# Mutating a nanobody against RsfS

The target is the ribosomal silencing factor RsfS from Epsilonproteobacteria.

Target sequence: MGIEKRAKRIKEVIEDKKGENVEIIDTSKGDYFVDRVIVGTSLSDRHTAALLDHLKEKLKPEGEEFLKVQEGEEWIVIDLGDILIHLMTDAYRQKYRIEDFLKELMSGKNE

Starting nanobody: QVQLVESGGGLVQPGRSLRLSCAASGYTISDYFDAWYRQAPGKQRELVASILPGGITQYADSVKGRFTISRDNGKNTVYLQMNSLKPEDTAVYYCNVWPLKYWGQGTQVTVSS

Predicted starting complex, target first:
């Protein structure tokens, strides 16, 4: 399965478990460590953990390897090798501005 | 204001180790994205390692398994431990902090026999 289809599938899995504002950012053309970053909003600490469990349940049988998972209460980061997934409460998503960081990193390519 | 000072570079033989430091003032390192970049002569600056709030680390493929980024919040300092150094690691190494967009002056690392 190509990376675009895998990223779309991951977004669908997050949305199926009621994750909100799911964005897929193409980082393959910048100097970043992965080719796609997915950011989804959780509603609470418990929902953040539930989203992780749901992703594992749906994606592991489909062949995804969860290389590294860092679990915080309001922020979980999942490394699939070429895709990085951020699951964050809205408060944390606004505080750390991950999308803005990535957009600025990508825009350094002579805009 | 914000200041970043890199140190720890030097001339070493292949296979040896160095530890770079980035001492920060004017901000708290655990609240931001900190990164190490390097620039070899005649080449573009490349991202080597980053550490996110919450402690997640990421590395360029060329340094995975050899380099480790870390931070000491008590000293407000970010480190880059560079093991098994190779001639292609020769570069000026810079630290940078997002979203503040501050850069240090750089520290030279030269790996040569």
């Amino acid at each position: 399965m190509g990376i675009e289809k895998r990223a779309k599938r991951i977004k669908e899995v997050i949305e199926d478990k009621k994750g909100e504002n799911v964005e897929i950012i193409d980082t393959s053309k910048g100097d970043y460590f992965v080719d796609r970053v997915i950011v989804g909003t959780s509603l609470s600490d418990r929902h953040t953990a539930a989203l992780l469990d749901h992703l594992k349940e749906k994606l592991k049988p489909e062949g995804e390897e969860f290389l590294k998972v860092q679990e915080g209460e309001e922020w979980i980061v999942i490394d699939l090798g070429d895709i990085l997934i951020h699951l964050m409460t809205d408060a944390y998503r606004q505080k750390y501005r991950i999308e803005d960081f990535l957009k600025e990193l990508m825009s350094g390519k002579n805009e | 204001q914000v200041q970043l000072v890199e140190s720890g570079g030097g001339l070493v033989q292949p296979g040896r180790s160095l530890r770079l430091s980035c001492a920060a003032s004017g901000y708290t390192i655990s609240d931001y994205f900190d990164a190490w970049y390097r620039q070899a002569p005649g080449k573009q600056r490349e991202l080597v390692a980053s550490i996110l709030p919450g402690g997640i680390t990421q590395y360029a493929d060329s340094v995975k398994g050899r380099f480790t980024i870390s931070r000491d919040n008590g000293k407000n300092t970010v480190y880059l431990q560079m093991n098994s150094l190779k001639p292609e690691d020769t570069a000026v190494y810079y630290c940078n902090v997002w979203p503040l967009k501050y850069w240090g002056q750089g520290t030279q690392v030269t790996v040569s026999s």

Numbering runs sequentially along each chain, without an antibody scheme. Every structure and binding effect here is computed, not measured.

In the starting design, the binder's Phe33 (CDR1) rests against the target's helical residues Tyr96, Ile98 and Phe101. In CDR3, Trp98 lies against target Asp100, Phe101 and Glu104, while Lys101 forms a salt bridge with Glu104. CDR2 covers the target's strand residues Gln70, Trp75 and Val77. Binder Leu47, Ser50, Gln58 and Ala60 surround the target's own Phe33, in a loop.

## Q58N

Problem: Is the Q58N variant predicted to bind more strongly or more weakly than the starting design?

Solution: More weakly. The binder's Gln58, in CDR2, hydrogen-bonds to target Tyr32 and touches target Phe33. Asparagine keeps the amide on a shorter side chain, but the variant cannot be placed reliably, so the cause is uncertain. The starting design stays.

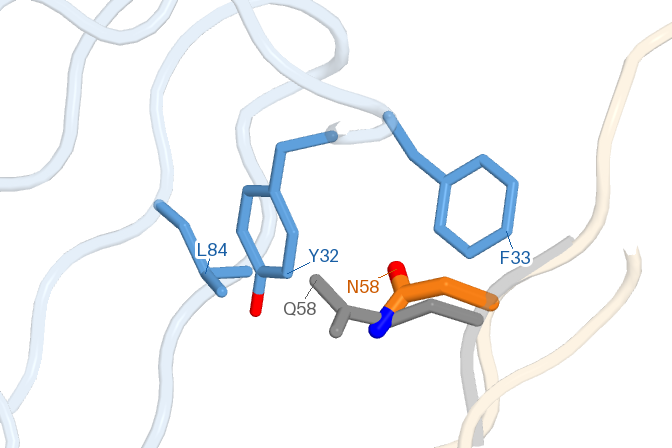
Q58N near target Tyr32, Phe33 and Leu84, with the old side chain gray, the new one orange and target residues blue. Dashes in these pictures mark polar contacts in a single prediction; the description keeps to bonds found in a majority of the models.

## F33Y

Problem: Categorise F33Y as predicted to be affinity-enhancing, affinity-reducing or affinity-neutral.

Solution: Affinity-enhancing, in the model. The binder's new tyrosine keeps the ring contacts with target Tyr96, Ile98 and Phe101 and adds a hydrogen bond to Tyr96's backbone, which probably helps anchor it. Binder Trp103 also gains a bond to target Glu111's backbone. F33Y is carried forward.

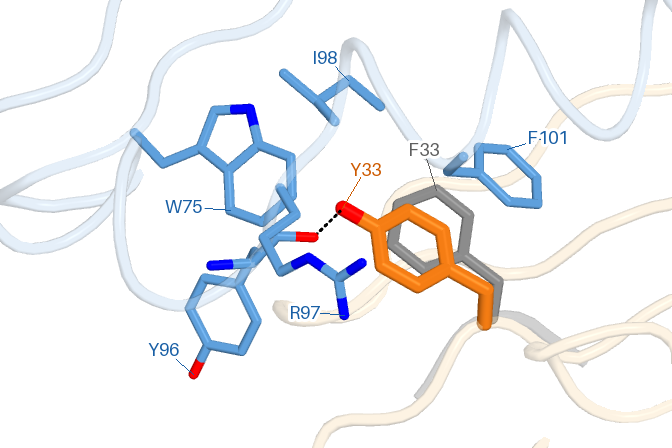
F33Y beside target Tyr96, Ile98 and Phe101.

## L100K

Problem: Indicate whether L100K raises, lowers or preserves predicted binding.

Solution: It roughly preserves it. Neither side chain at this CDR3 position keeps contact with the target. Binder Thr57 gains a backbone hydrogen bond to target Gln70, while Trp103 loses its bond to target Glu111. The mutation is not kept.

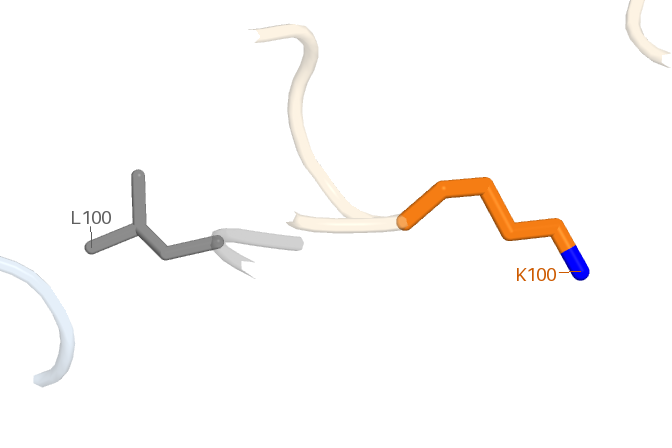
L100K, with the old binder laid onto the new pose and no target residue close enough to draw.

## L100P

Problem: Is L100P expected to harm binding?

Solution: No, it is predicted to help. Proline also stays clear of the target, but may usefully stiffen CDR3. Binder Tyr32 now touches target Tyr96, and binder Glu46 and Thr57 make backbone hydrogen bonds to target Asp31 and Gln70, respectively. Binder Trp103 leaves target Glu111. L100P is carried forward.

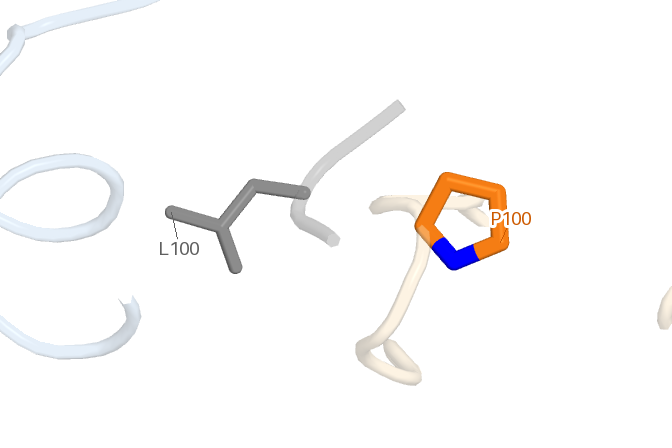
L100P, with the old binder superimposed on the new pose and no target residue in drawing range.

## G55D

Problem: With G55D, do we lose predicted affinity?

Solution: No, we gain it. In CDR2, Gly55 has no lasting contact and Asp55 only grazes target Gln70, so the contacts do not explain the gain. G55D joins the best design so far.

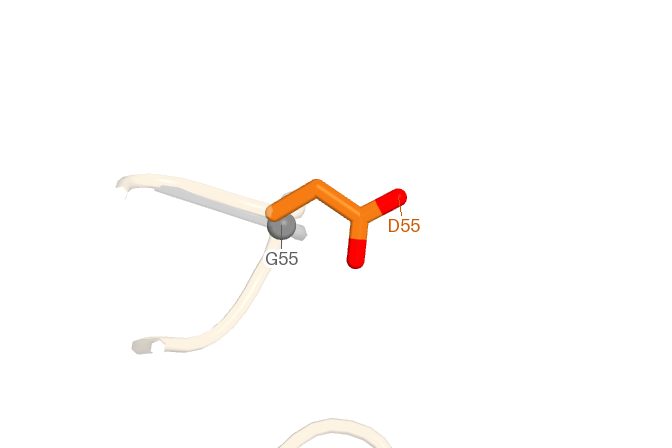
G55D, with no target residue near enough to show.

## Y33F/D55G

Problem: Would Y33F/D55G be expected to outcompete the best design so far?

Solution: No, it is predicted to lose by a wide margin. Binder Phe33 lacks tyrosine's bond to target Tyr96's backbone and its contact with target Trp75. Gly55 still grazes target Gln70, but binder Thr57 loses its bond there. This variant undoes two earlier gains, so both reversals probably contribute. Neither is kept.

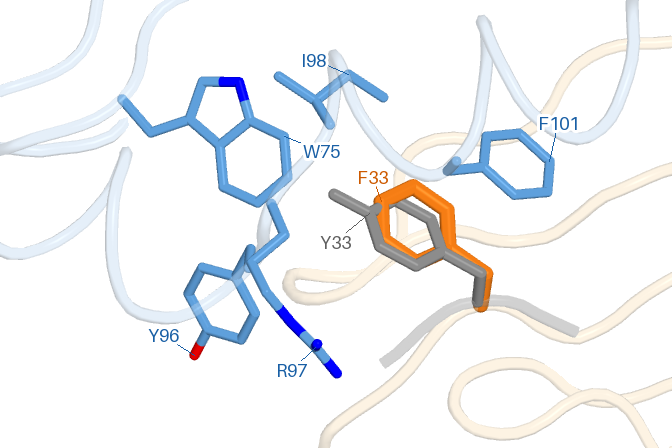
Y33F among target Trp75, Tyr96, Ile98 and Phe101.

## Y32V/T57N

Problem: Which better describes Y32V/T57N in the model: a stronger binder than the best design so far, or a weaker one?

Solution: Neither; predicted binding is about equal. In CDR1, Val32 gives up tyrosine's contact with target Tyr96, while binder Asp31 gains a hydrogen bond to Tyr96 and a salt bridge with target Lys95, perhaps compensating. In CDR2, Asn57 retains the bond to target Gln70, which needs only its backbone. The pair is not kept.

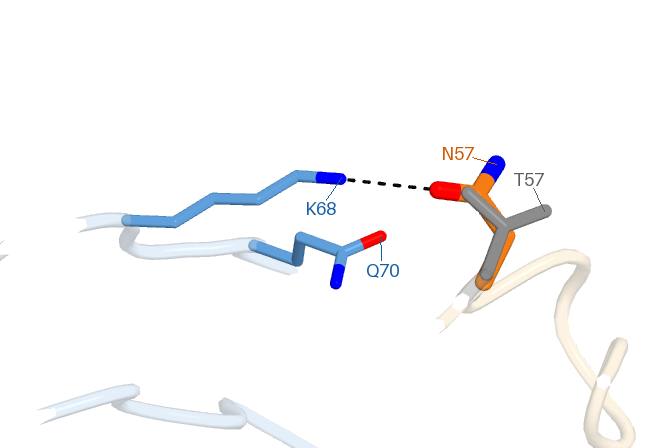
T57N beside target Lys68 and Gln70.

## Y32M

Problem: Does Y32M enhance predicted affinity, reduce it or leave it unchanged?

Solution: It reduces it sharply. The binder's Tyr32 touches target Tyr96; flexible Met32 reaches Ile98 as well, but the pose shifts. Binder Tyr33 loses its packing with target Trp75 and Tyr96, and binder Ile56 loses Trp75. The extra contact seems to come at its neighbours' expense. Tyr32 stays.

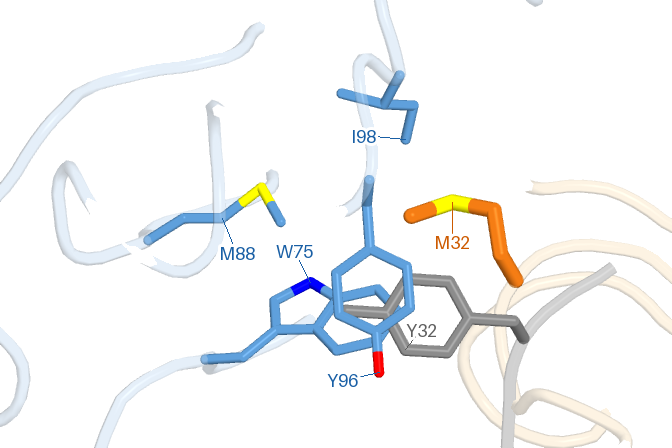
Y32M near target Trp75, Tyr96 and Ile98, with the old binder laid onto the new pose.

## Y33W/W98Y

Problem: Indicate whether Y33W/W98Y raises, lowers or preserves computed binding.

Solution: It lowers it greatly. Binder Trp33 retains target Ile98 and Phe101 but loses Trp75 and Tyr96, including the backbone bond. The smaller Tyr98 keeps target Phe101 and a hydrogen bond to Glu104, but loses Arg97 and Asp100. Both sites lose contacts, so the cost cannot be apportioned. Neither mutation is kept.

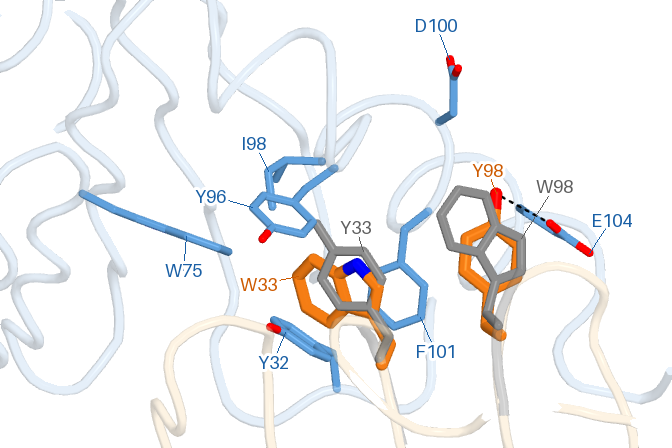
Y33W/W98Y with target Trp75, Tyr96, Ile98, Phe101 and Glu104.

## Y32R/Q58N

Problem: Is Y32R/Q58N predicted to be harmful to binding?

Solution: No, it is modelled as beneficial. Binder Arg32 leaves target Tyr96, and binder Asp31 again engages target Lys95 and Tyr96. Asn58 still touches target Phe33 but lacks glutamine's bond to target Tyr32. The contacts leave the gain unexplained: Asp31 does the same in Y32V/T57N without net benefit, and Q58N alone fares worse in the starting design. Both mutations are carried forward.

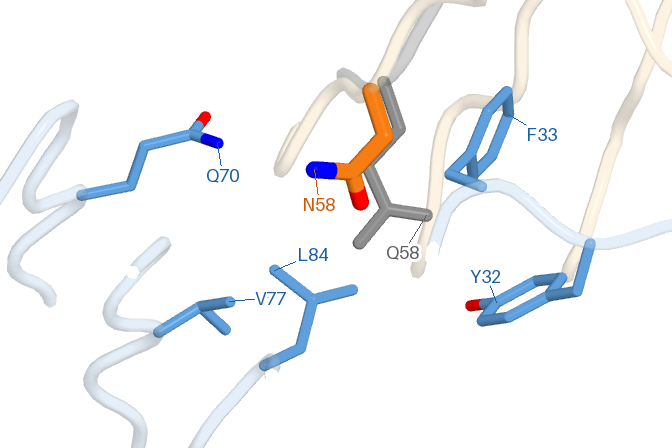
Q58N beside target Tyr32, Phe33 and Leu84.

## P99M

Problem: Does P99M cost us predicted affinity?

Solution: Yes, a great deal. Pro99, in CDR3, only brushes target Arg97. Met99 touches target Phe101, but with the binder in a different pose. Proline's rigid ring may hold the loop in shape beside binder Trp98. Pro99 stays.

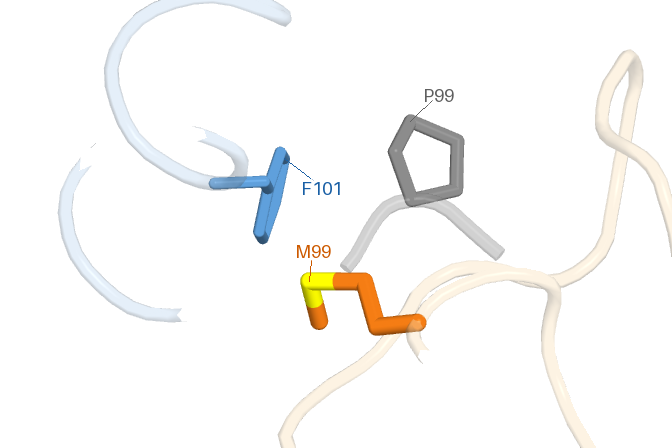
P99M near target Phe101, with the old binder superimposed on the new pose.

## Y33M/N58D

Problem: Would Y33M/N58D outcompete the best design so far in the model?

Solution: No, it is predicted to fall far behind. Binder Met33 keeps the hydrophobic contacts and adds target Trp75, but loses the bond to Tyr96's backbone. Asp58 still touches target Phe33, yet brings negative charge close to target Asp79. The pose shifts, and binder Trp98 loses its bond to target Glu104. Either mutation could be responsible, and neither is kept.

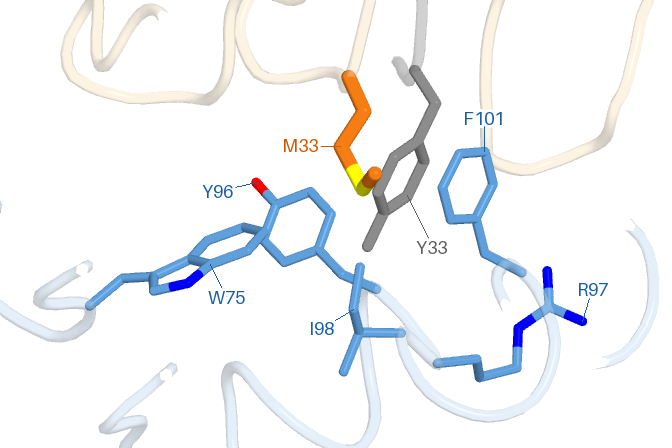
Y33M among target Trp75, Tyr96, Ile98 and Phe101.

## Y33L

Problem: Is the Y33L variant a stronger or weaker predicted binder than the best design so far?

Solution: A much weaker one. Binder Leu33 touches only target Phe101, losing Tyr96, Ile98 and the backbone bond. Small gains elsewhere do not make up for this. Hydrophobicity alone seems insufficient without tyrosine's reach and hydroxyl. Tyr33 stays.

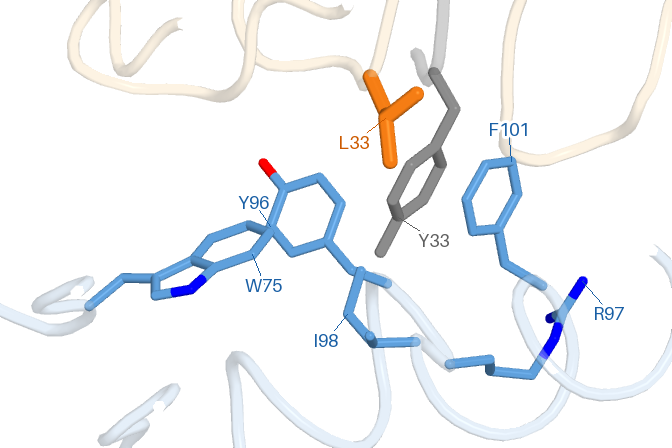
Y33L with target Tyr96, Ile98 and Phe101.

## K101G

Problem: Categorise the predicted effect of K101G: affinity-enhancing, affinity-reducing or affinity-neutral.

Solution: Strongly affinity-reducing, as computed. The binder's Lys101 now only skims target Glu104 and Asn110. With glycine, the binder adopts another pose, in which this residue grazes target Tyr32. Such light contacts hardly explain the drop; glycine may loosen CDR3. Lys101 stays.

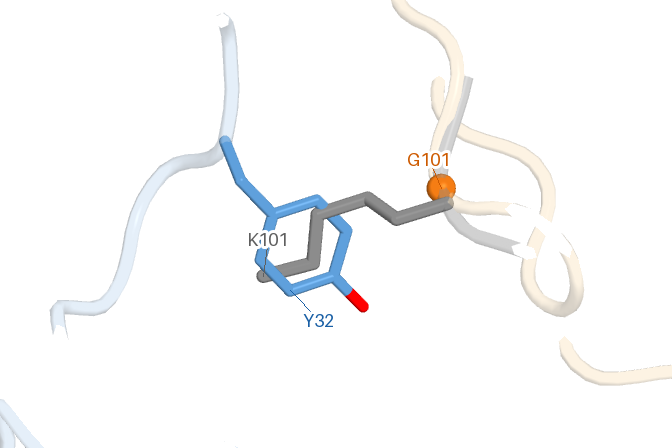
K101G near target Tyr32, with the old binder laid onto the new pose.

## Y33E/N58Y

Problem: Does Y33E/N58Y raise, lower or preserve predicted binding?

Solution: It lowers it severely. No dependable pose emerges, so the new contacts are unknown. Binder Glu33 would put a charge where tyrosine meets target Tyr96, Ile98 and Phe101, while Tyr58 would add bulk beside target Phe33. Either could be costly, and neither is kept.

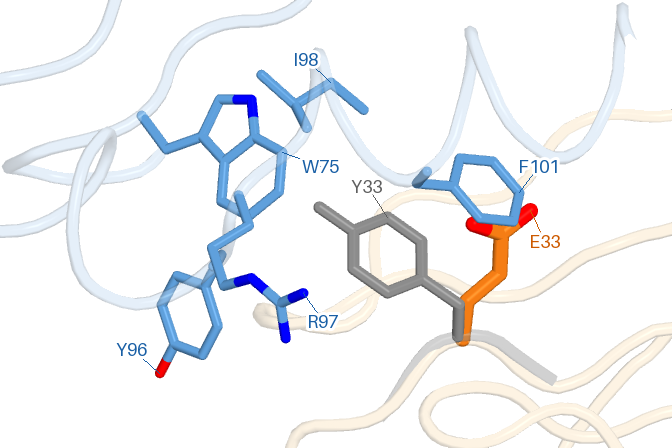
Y33E near target Tyr96, Ile98 and Phe101, with the variant laid onto the earlier design's pose.

## W98M

Problem: Is W98M expected to be harmful to binding?

Solution: Yes, the predicted harm is large. The binder's Trp98 spans target Arg97, Asp100, Phe101 and Glu104 and hydrogen-bonds to Glu104. The methionine variant cannot be positioned with confidence, plausibly because it lacks the broad ring and its hydrogen-bond donor. Trp98 stays.

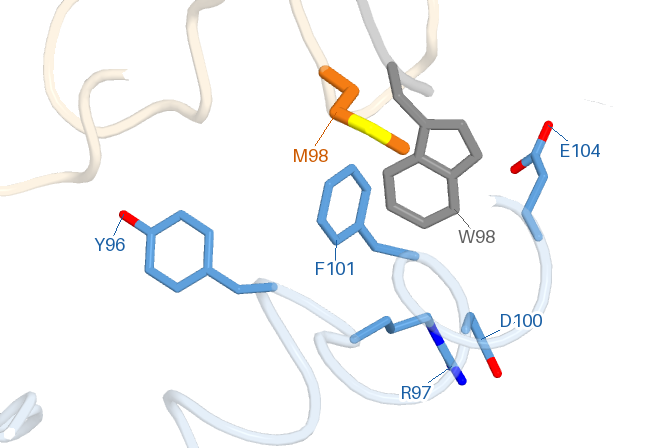
W98M beside target Arg97, Asp100, Phe101 and Glu104.

## T57D/N58L

Problem: If we make T57D/N58L, do we lose predicted affinity?

Solution: No, we gain it. Binder Asp57 keeps the backbone bond to target Gln70 and adds a salt bridge with target Lys68. Leu58 extends asparagine's contact with target Phe33 to Leu84, and binder Ala60 regains target Phe33. Both mutations look chemically suited to their surroundings, though neither is tested alone. Both are kept.

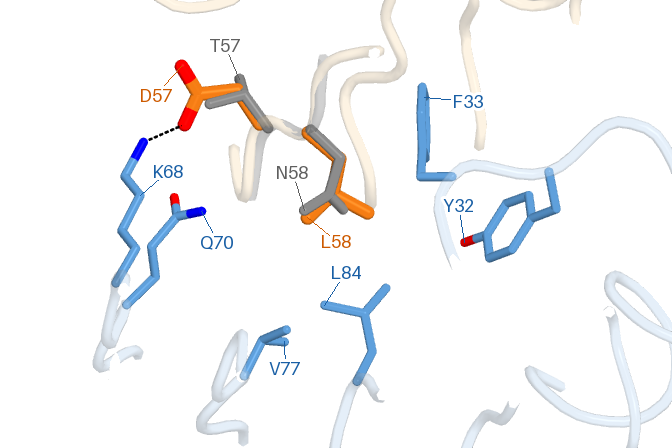
T57D/N58L with target Phe33, Lys68, Gln70 and Leu84.

## The final design and what RsfS favors

The best design overall carries Y32R/F33Y/G55D/T57D/Q58L/L100P. Its predicted binding is far better than the starting design's, and its interface is modelled with confidence.

Final nanobody: QVQLVESGGGLVQPGRSLRLSCAASGYTISDRYDAWYRQAPGKQRELVASILPGDIDLYADSVKGRFTISRDNGKNTVYLQMNSLKPEDTAVYYCNVWPPKYWGQGTQVTVSS

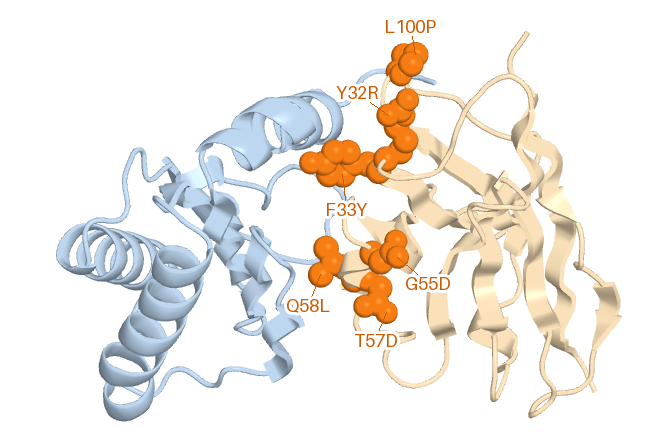
The final complex, with the target pale blue, the binder pale orange and side chains that differ from the start as orange spheres.

The predictions favor two aromatic anchors on the binder: Tyr33, combining hydrophobic contact with a bond to target Tyr96's backbone, and Trp98, covering target Phe101 and bonding to Glu104. In CDR2, they favor the pairing of acidic Asp57 by target Lys68 with nonpolar Leu58 against target Phe33 and Leu84, while Leu52, Pro53 and Ile56 cover target Trp75. Binder Asp31, Arg45 and Lys64 add salt bridges with target Lys95, Glu111 and Asp79, respectively. Binder Asp55 and Pro100 help despite little or no contact.

The predictions argue against replacing either anchor, putting methionine at binder position 32 or 99, or putting glycine at 101. An acid at binder position 58, close to target Asp79, also looks unfavorable, though it appears only alongside another mutation.